Q: What surface does this nanobody cover on its target, the DUF4625 domain-containing protein from Mariniphaga sediminis?

Target: MKTKLFLLALTLTTALFFTSCNDEDEIPRPEITGFELGIDNNKTGHIGHDVHVDAKITAPGKIEKVRVVIHPEGEHESKSATFLSEEEEWKVDSIYTEFSGLKNATFHKHIDIPDYAKEGDYHFHFIVTDMEGNQASLDEELEIMHGDGHSH

Starting nanobody: QVQLVESGGGSVQAGGSLRLSCAASGSTSSIYAYGWFRQAPGKEREGVAALYEELDLIYYANSVKGRFTVSLDNAKNTVYLQMNSLKPEDTALYYCAARRRLYNYLDEESNYLYWGQGTQVTVSA

The predicted pose of the binder on its target:
């Protein structure tokens, strides 16, 4: 009687131990969904105004930070004959920590485009880092243009 | 059009080191990220290390963290993979790859447009 109960309990203990060890070591990487850049995802912005950025973030490893980077296309300096140019380039490198610790967030921000920004094509980067150090990112092209005859 | 040429593969004993090189030529100013991928016999190709230098983003597979280092020499348009403390499990055909844009994950092979021919790495016990 006691010996049969012991063998049955050992079998159940072995099965539970084996099953629980394999599922706890992997934390899924973050995901970015529902991404929009500009009104109706039109990938454009106007000097002296702003551009909105929208995304849903899922991070089972908990969000640490979101980084947004914007810079002009064709930044290879060997192509530039204007080393004496006085023009200031518009660049953005912003880190958002307000979502830290969340597993789900809606990112919604408006980014001002200053009056000194040059029209043209820009690269846009959106990077999510979780507390496990995993990352997800996306790149987009962003066209910056003058407004409808009212920009300075 | 971008061309990638790997070199530096070979045979080594476990615990040894190898340095892979990947020379890029052509329209390289349009490349934003480089990746190293490997395919062992009977396995799917997997991302090993990747570098998006402009953003200071670096990826390493968990199996190679602390042993492998990816780097870029912009003057030579050459990507390196320094492989230390090599194990028999590192035996594979290693590919260099390049892309213009990053979408989702730096190690996501479907986003890489340009590929080298591969260089064999064999690690003996």
């Amino acid at each position: 009687m006691k010996t049969k109960l012991f063998l049955l309990a050992l079998t159940l203990t072995t099965a539970l131990f084996f099953t629980s060890c394999n599922d706890e070591d992997e934390i899924p990487r973050p995901e970015i969904t529902g991404f929009e850049l500009g009104i109706d995802n039109n990938k454009t912005g106007h000097i002296g105004h702003d551009v909105h950025v929208d995304a849903k973030i899922t991070a089972p490893g908990k969000i640490e930070k979101v980084r947004v980077v914007i810079h002009p296309e064709g930044e290879h300096e060997s192509k530039s004959a204007t080393f004496l140019s006085e023009e200031e380039e518009w660049k953005v490198d912003s880190i958002y920590t307000e979502f830290s610790g969340l597993k789900n967030a809606t990112f919604h921000k408006h980014i001002d485009i200053p009056d000194y920004a040059k029209e043209g094509d820009y690269h846009f980067h959106f990077i999510v880092t979780d507390m496990e150090g995993n990352q997800a990112s996306l790149d987009e092209e962003l066209e910056i243009m003058h407004g409808d005859g009212h920009s300075h | 059009q971008v061309q990638l040429v790997e070199s530096g593969g070979g045979s080594v004993q476990a615990g040894g080191s190898l340095r892979l090189s990947c020379a890029a030529s052509g329209s390289t100013s349009s490349i934003y990220a480089y990746g190293w991928f490997r395919q062992a016999p009977g396995k799917e190709r997997e991302g090993v290390a990747a570098l998006y230098e402009e953003l200071d983003l670096i990826y390493y597979a968990n199996s190679v963290k602390g042993r492998f280092t990816v780097s870029l020499d912009n003057a030579k348009n050459t990507v390196y993979l320094q492989m230390n403390s090599l194990k028999p499990e590192d035996t594979a055909l290693y590919y260099c790859a390049a892309r213009r844009r990053l979408y989702n994950y730096l190690d996501e092979e479907s986003n890489y447009l340009y590929w080298g021919q591969g260089t064999q790495v064999t690690v003996s016990a």

A: Mostly beta strands. With each chain numbered sequentially, the binder's CDR3 loop pairs backbone to backbone with target Ser137 and Asp139, while CDR2 covers target Val69, His125 and Ile127. All structures here, and all gains, losses and ties, are computed rather than measured. Each variant is compared with the template, the best design so far.

Q: Does editing the binder's Glu53 to Pro and Asn104 to Gly leave binding unchanged?

A: No, predicted binding goes up, and this becomes the template. Position 53 has no steady contact either way, and Gly104 keeps the backbone hydrogen bond to target Ser137. Binder Tyr103 gains a bond to the backbone of target Asp139. Loop shape may improve, but neither edit can be credited alone.

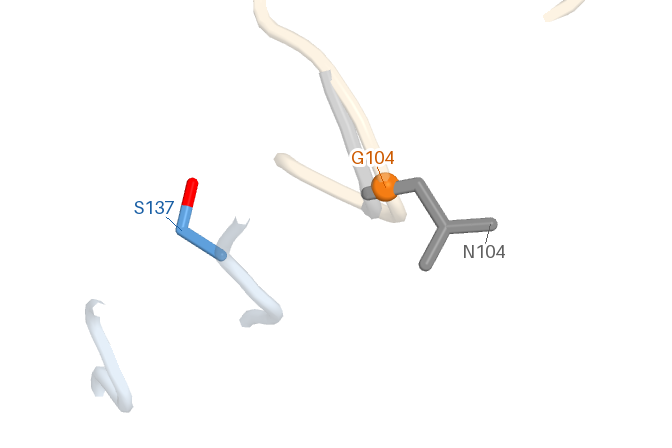
Asn104 to Gly beside target Ser137, with the old side chain gray, the new orange and target residues blue. Here and below, any dashes link polar atoms that lie close in one sampled model; a bond that most other predictions lack is treated as absent in the text.

Q: How does Arg101 to Phe with Leu102 to Gly compare with the template?

A: It far outperforms it in predicted affinity, and both edits carry forward. Phe101 trades a salt bridge with target Glu141 for broader packing against target His123, Asp139, Glu140 and Glu141. Gly102 gives up packing on target Ser137 but keeps its backbone bonds to Asp139. Binder Arg99 now bonds to that serine, perhaps using the vacated room, and binder Tyr103 switches to target Ile32.

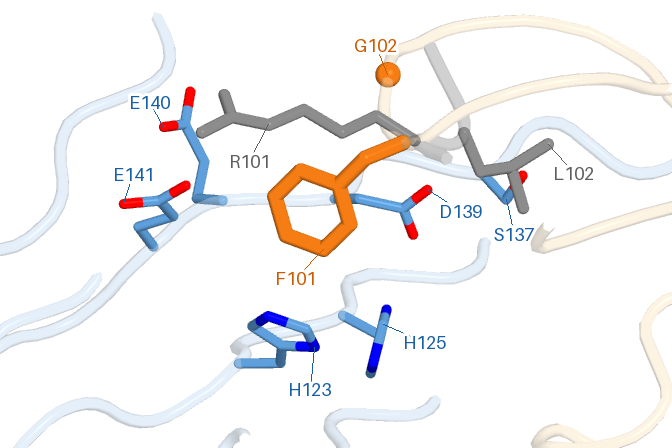
Arg101 to Phe and Leu102 to Gly, near target His123, Ser137, Asp139 and Glu141.

Q: Good or bad for binding: Tyr32 to Lys with Phe101 to Gly?

A: Neither, by prediction, so the template stays. The packing of Phe101 disappears, while Lys32 hydrogen-bonds to target His123, where tyrosine rested, and binder Glu54 bonds to target His125. These polar gains may offset the missing ring.

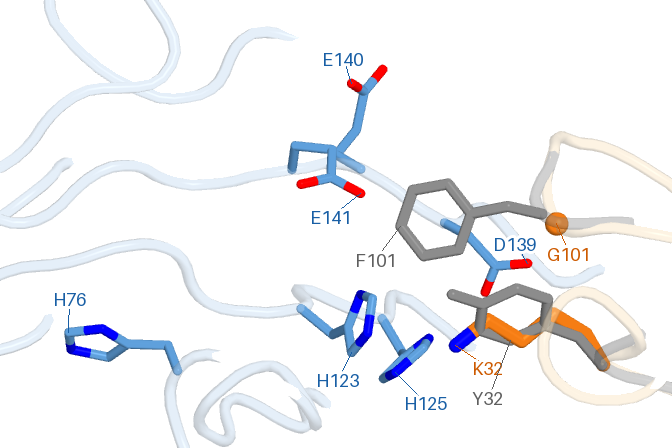
Tyr32 to Lys and Phe101 to Gly, near target His123, His125 and Asp139.

Q: Does Leu55 to Ser with Gly104 to Glu reduce the binder's hold?

A: Yes, the predicted hold is greatly reduced, and no reliable pose emerges. Leu55 covered target Val69, His125 and Ile127, a largely nonpolar patch that small, polar serine probably suits poorly. Glutamate also adds bulk and charge beside target Ser137.

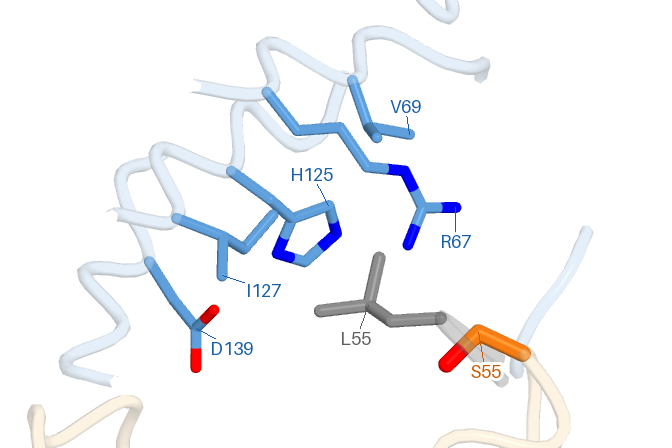
Leu55 to Ser, laid onto the template's pose near target Val69, His125 and Ile127.

Q: Any binding benefit from Tyr52 to Lys with Tyr103 to Trp?

A: None, it is a large predicted liability. Lys52 forms a salt bridge with target Asp139, where tyrosine packed and hydrogen-bonded, and the bulkier Trp103 leaves target Ile32 for Phe35 and Glu140. The binder shifts and its Gly102 loses its backbone bonds, which the new contacts apparently cannot make up for.

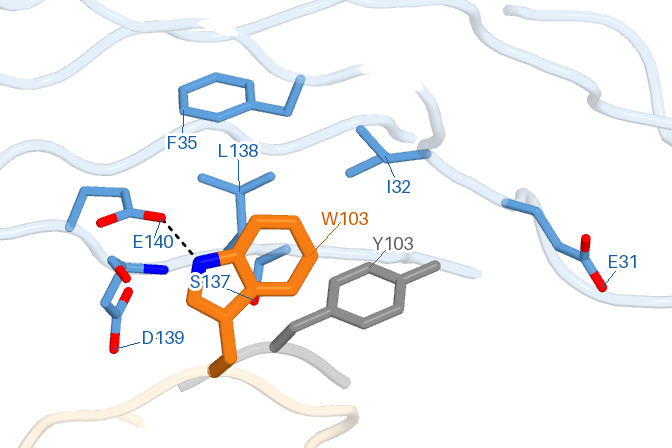
Tyr103 to Trp among target Ile32, Phe35, Leu138 and Glu140.

Q: Is binding unchanged by Ser29 to Thr with Gly102 to Tyr?

A: No, predicted binding drops sharply. Ser29 only grazed the target, so position 102 is the likelier cause. Tyrosine there loses the backbone bonds to target Asp139, suggesting that its ring does not fit against the strand.

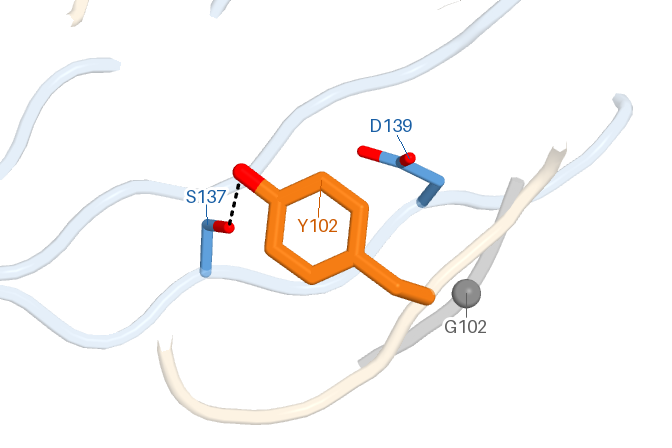
Gly102 to Tyr beside target Ser137 and Asp139.

Q: How does Leu55 to Pro with Asp107 to Thr measure up?

A: It falls far short of the template in predicted affinity and cannot be placed with confidence. Proline may distort the backbone that bonded to target Arg67, and neutral threonine cannot keep the salt bridge from Asp107 to target Arg29.

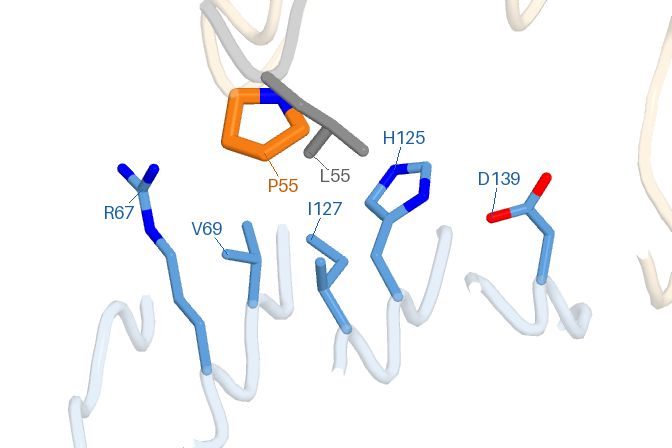
Leu55 to Pro near target Arg67, Val69 and His125.

Q: Is Gly102 to Val with Tyr105 to Met good or bad for binding?

A: Very bad, the predictions say, with no trustworthy pose to explain it. Branched valine may crowd the pairing with target Asp139. Methionine lacks both the ring that lay against target Arg29, Gln135 and Ala136 and the hydroxyl that reached the backbone of target Pro30.

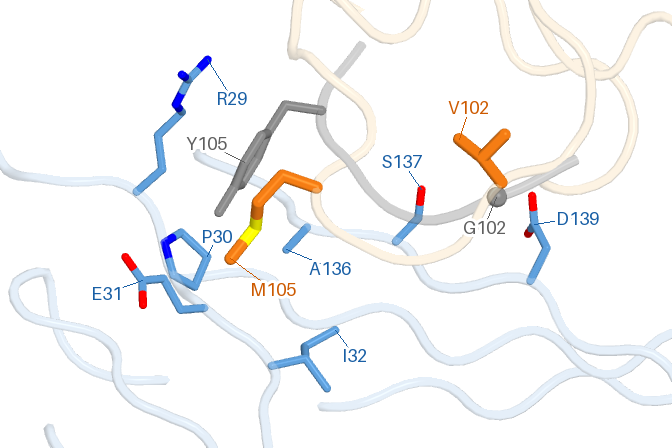
Gly102 to Val and Tyr105 to Met, laid onto the template's pose near target Arg29, Pro30 and Asp139.

Q: Does Tyr52 to Phe with Gly102 to Leu loosen the hold?

A: Yes, the modelled hold is far weaker, and the pose is uncertain. Phenylalanine cannot make the hydrogen bond from Tyr52 to target Asp139. Leu102 paired with that residue in the starting design, so any harm from leucine presumably depends on its changed neighbors.

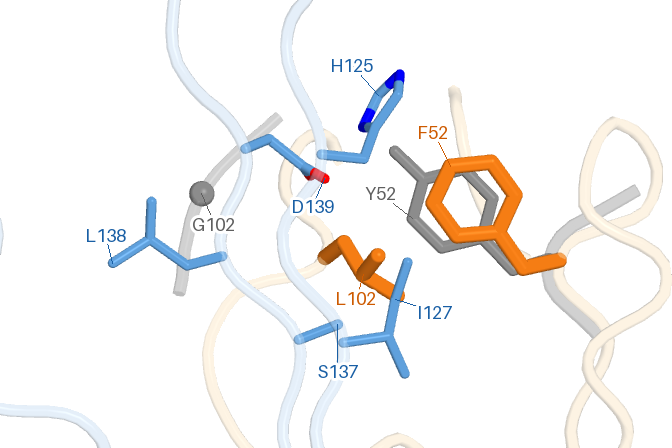
Tyr52 to Phe and Gly102 to Leu, overlaid on the template's pose near target Ser137 and Asp139.

Q: Any gain from Phe101 to Gly with Tyr103 to Gly?

A: None, predicted binding suffers badly, with no dependable pose. Gly101 was tolerated alongside Lys32, which casts suspicion on removing Tyr103. Its ring lay on target Ile32 and Leu138, and its hydroxyl bonded to the Ile32 backbone.

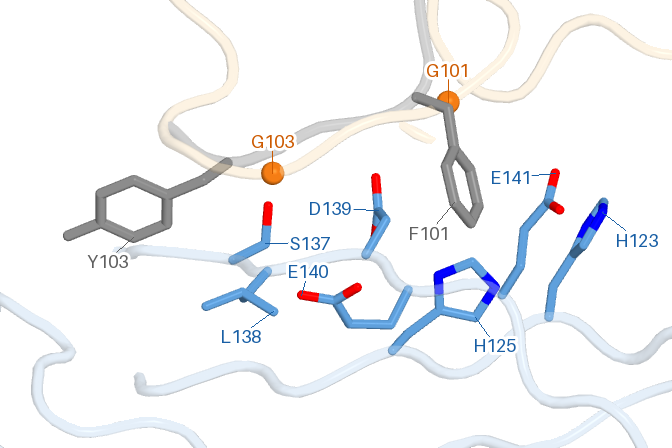
Phe101 to Gly and Tyr103 to Gly, near target His123, Leu138 and Glu141.

Q: Do Tyr103 to Phe and Gly104 to Asp leave binding as it is?

A: No, computed binding falls steeply, and the pose moves. Lacking the hydroxyl, Phe103 loses target Ile32 and only brushes Leu138. Asp104 still bonds to target Ser137, but no longer backbone to backbone. Either edit could unseat the loop.

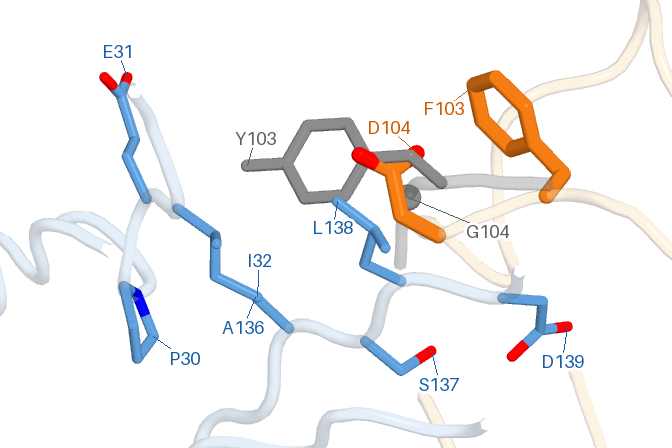
Tyr103 to Phe and Gly104 to Asp, near target Ile32, Ser137 and Leu138.

Q: Where does Tyr34 to Arg with Glu54 to Tyr stand against the template?

A: It comes out ahead in predicted affinity and becomes the template. Position 34 makes no lasting contact before or after. Tyr54 gives up a hydrogen bond to target His71 but packs across His71, Glu75 and His76, and a neutral ring plausibly suits that acidic neighbor better. Binder Arg100 gains a salt bridge to target Glu141, while binder Tyr52 lets go of target Asp139. The two edits' shares cannot be separated.

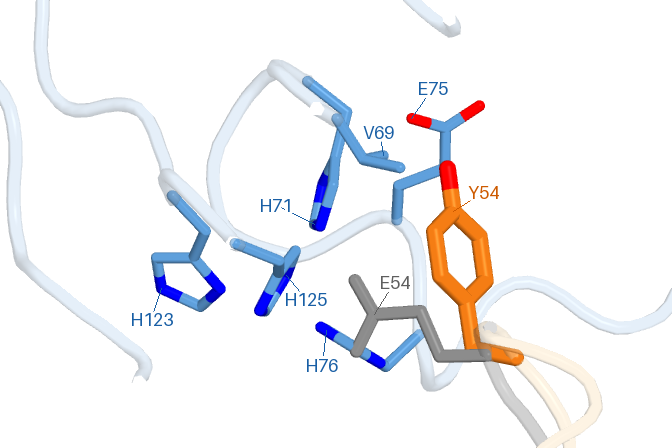
Glu54 to Tyr beside target His71, Glu75 and His76.

Q: Good or bad: Ser29 to Thr with Gly104 to Ile?

A: Very bad for predicted binding. Position 29 stays peripheral. Ile104 keeps the pairing with target Ser137, but binder Gly102 loses its pairing with target Asp139, and binder Tyr103 its bond to target Ile32. The added bulk seems to disturb its neighbors.

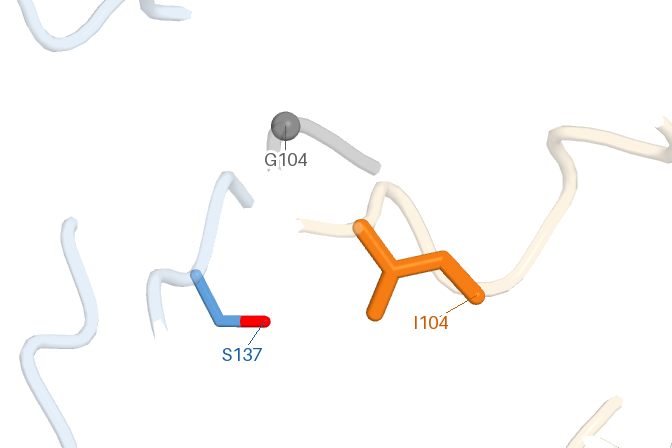
Gly104 to Ile beside target Ser137.

Q: Does Leu55 to Ile with Tyr105 to Ser weaken the hold?

A: Yes, the expected hold is much weaker. Ile55 keeps leucine's contacts and adds target Ile127, so Ser105 is the likelier cause. It bonds to the backbone of target Gln135 but loses tyrosine's contacts with target Arg29, Pro30 and Ala136.

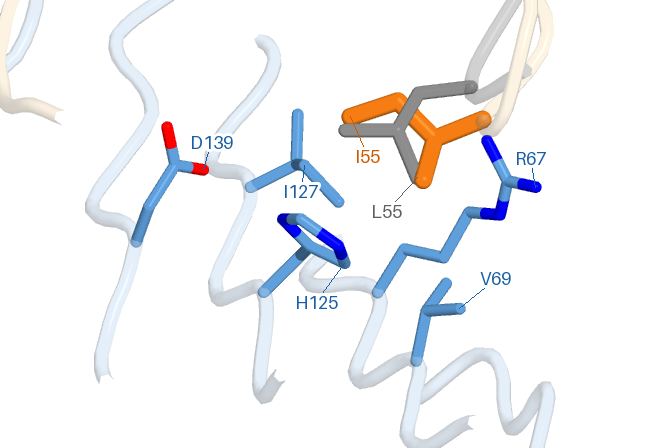
Leu55 to Ile against target Val69, His125 and Ile127.

Q: Any benefit from Ser29 to Asn with Ile58 to Val?

A: No predicted benefit or harm to speak of, so the template stays. Both sit at the fringe: position 29 loses a faint touch on target Glu77, and position 58 still skims target Gln135. Binder Tyr103 loses its bond to target Ile32, here without evident cost.

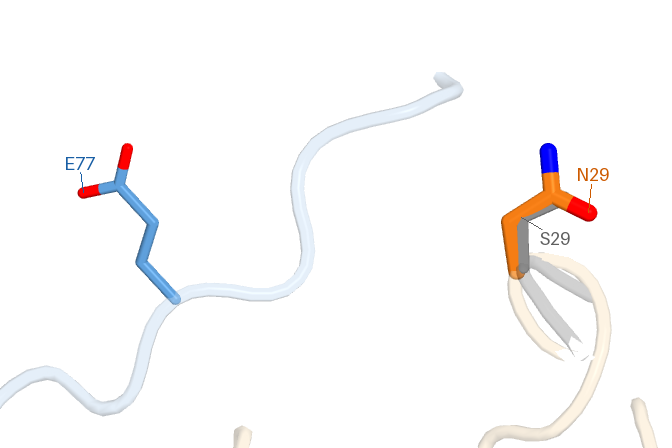
Ser29 to Asn near target Glu77.

Q: Does binding stay the same with Tyr32 to Phe and Tyr103 to Pro?

A: No, predicted binding goes far down. The binder shifts, and its Phe32 keeps target His76 but trades His123 for His125. Pro103 loses target Ile32 and Leu138, and its rigid backbone may explain why binder Gly102 releases target Asp139.

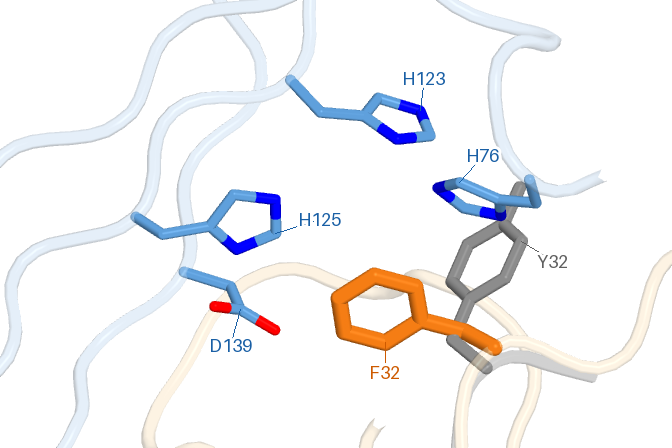
Tyr32 to Phe among target His76, His123 and His125.

Q: How does Tyr32 to Ile with Tyr103 to Gly compare?

A: It trails the template by far in predicted affinity. The new isoleucine keeps target His76 but loses His123. Gly103 has no side chain to reach target Ile32 or cover Leu138, and the neighboring pairing with target Asp139 breaks, suggesting that tyrosine braces the loop.

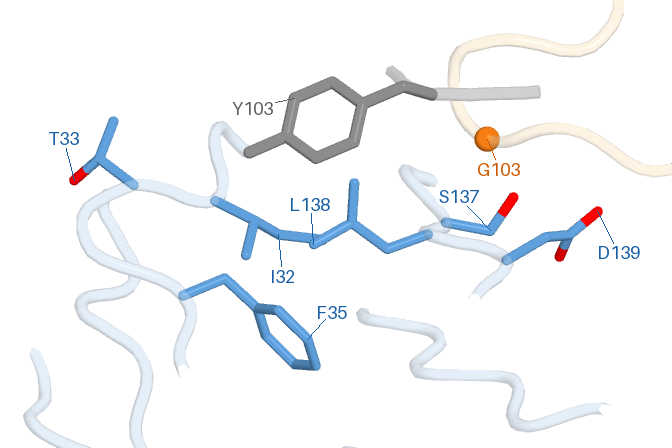
Tyr103 to Gly near target Ile32, Leu138 and Asp139.

Q: Which design is best overall?

A: The one carrying Tyr34 to Arg, Glu53 to Pro, Glu54 to Tyr, Arg101 to Phe, Leu102 to Gly and Asn104 to Gly. It is predicted to bind far better than the start, with a confidently modelled interface.

Final nanobody: QVQLVESGGGSVQAGGSLRLSCAASGSTSSIYARGWFRQAPGKEREGVAALYPYLDLIYYANSVKGRFTVSLDNAKNTVYLQMNSLKPEDTALYYCAARRFGYGYLDEESNYLYWGQGTQVTVSA

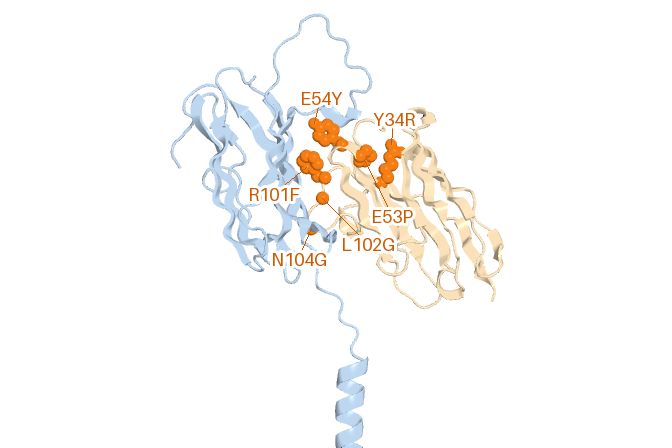
The final complex, with the target pale blue, the binder pale orange and side chains that differ from the start as orange spheres.

Q: What does this target want from a binder?

A: The predictions favor a CDR3 whose backbone pairs with target Ser137 and Asp139, with glycines at binder positions 102 and 104. Tyrosines at 103 and 105 supply rings for packing and hydroxyls that reach the target's backbone. Binder Phe101 packs broadly, though its loss can apparently be offset. Around this core, binder Arg99, Arg100 and Asp107 meet target Asp139, Glu141 and Arg29, respectively.

In CDR2, they favor aliphatic side chains at 55 and 57 over target Val69, His125 and Ile127, and tyrosine at 54 beside target His71 and Glu75. Binder positions 29 and 58 seem to tolerate conservative edits. Since every edit came paired, the cautions are inferences: avoid serine or proline at 55, added bulk at 102 or 104, and replacing the tyrosine at 103 or 105.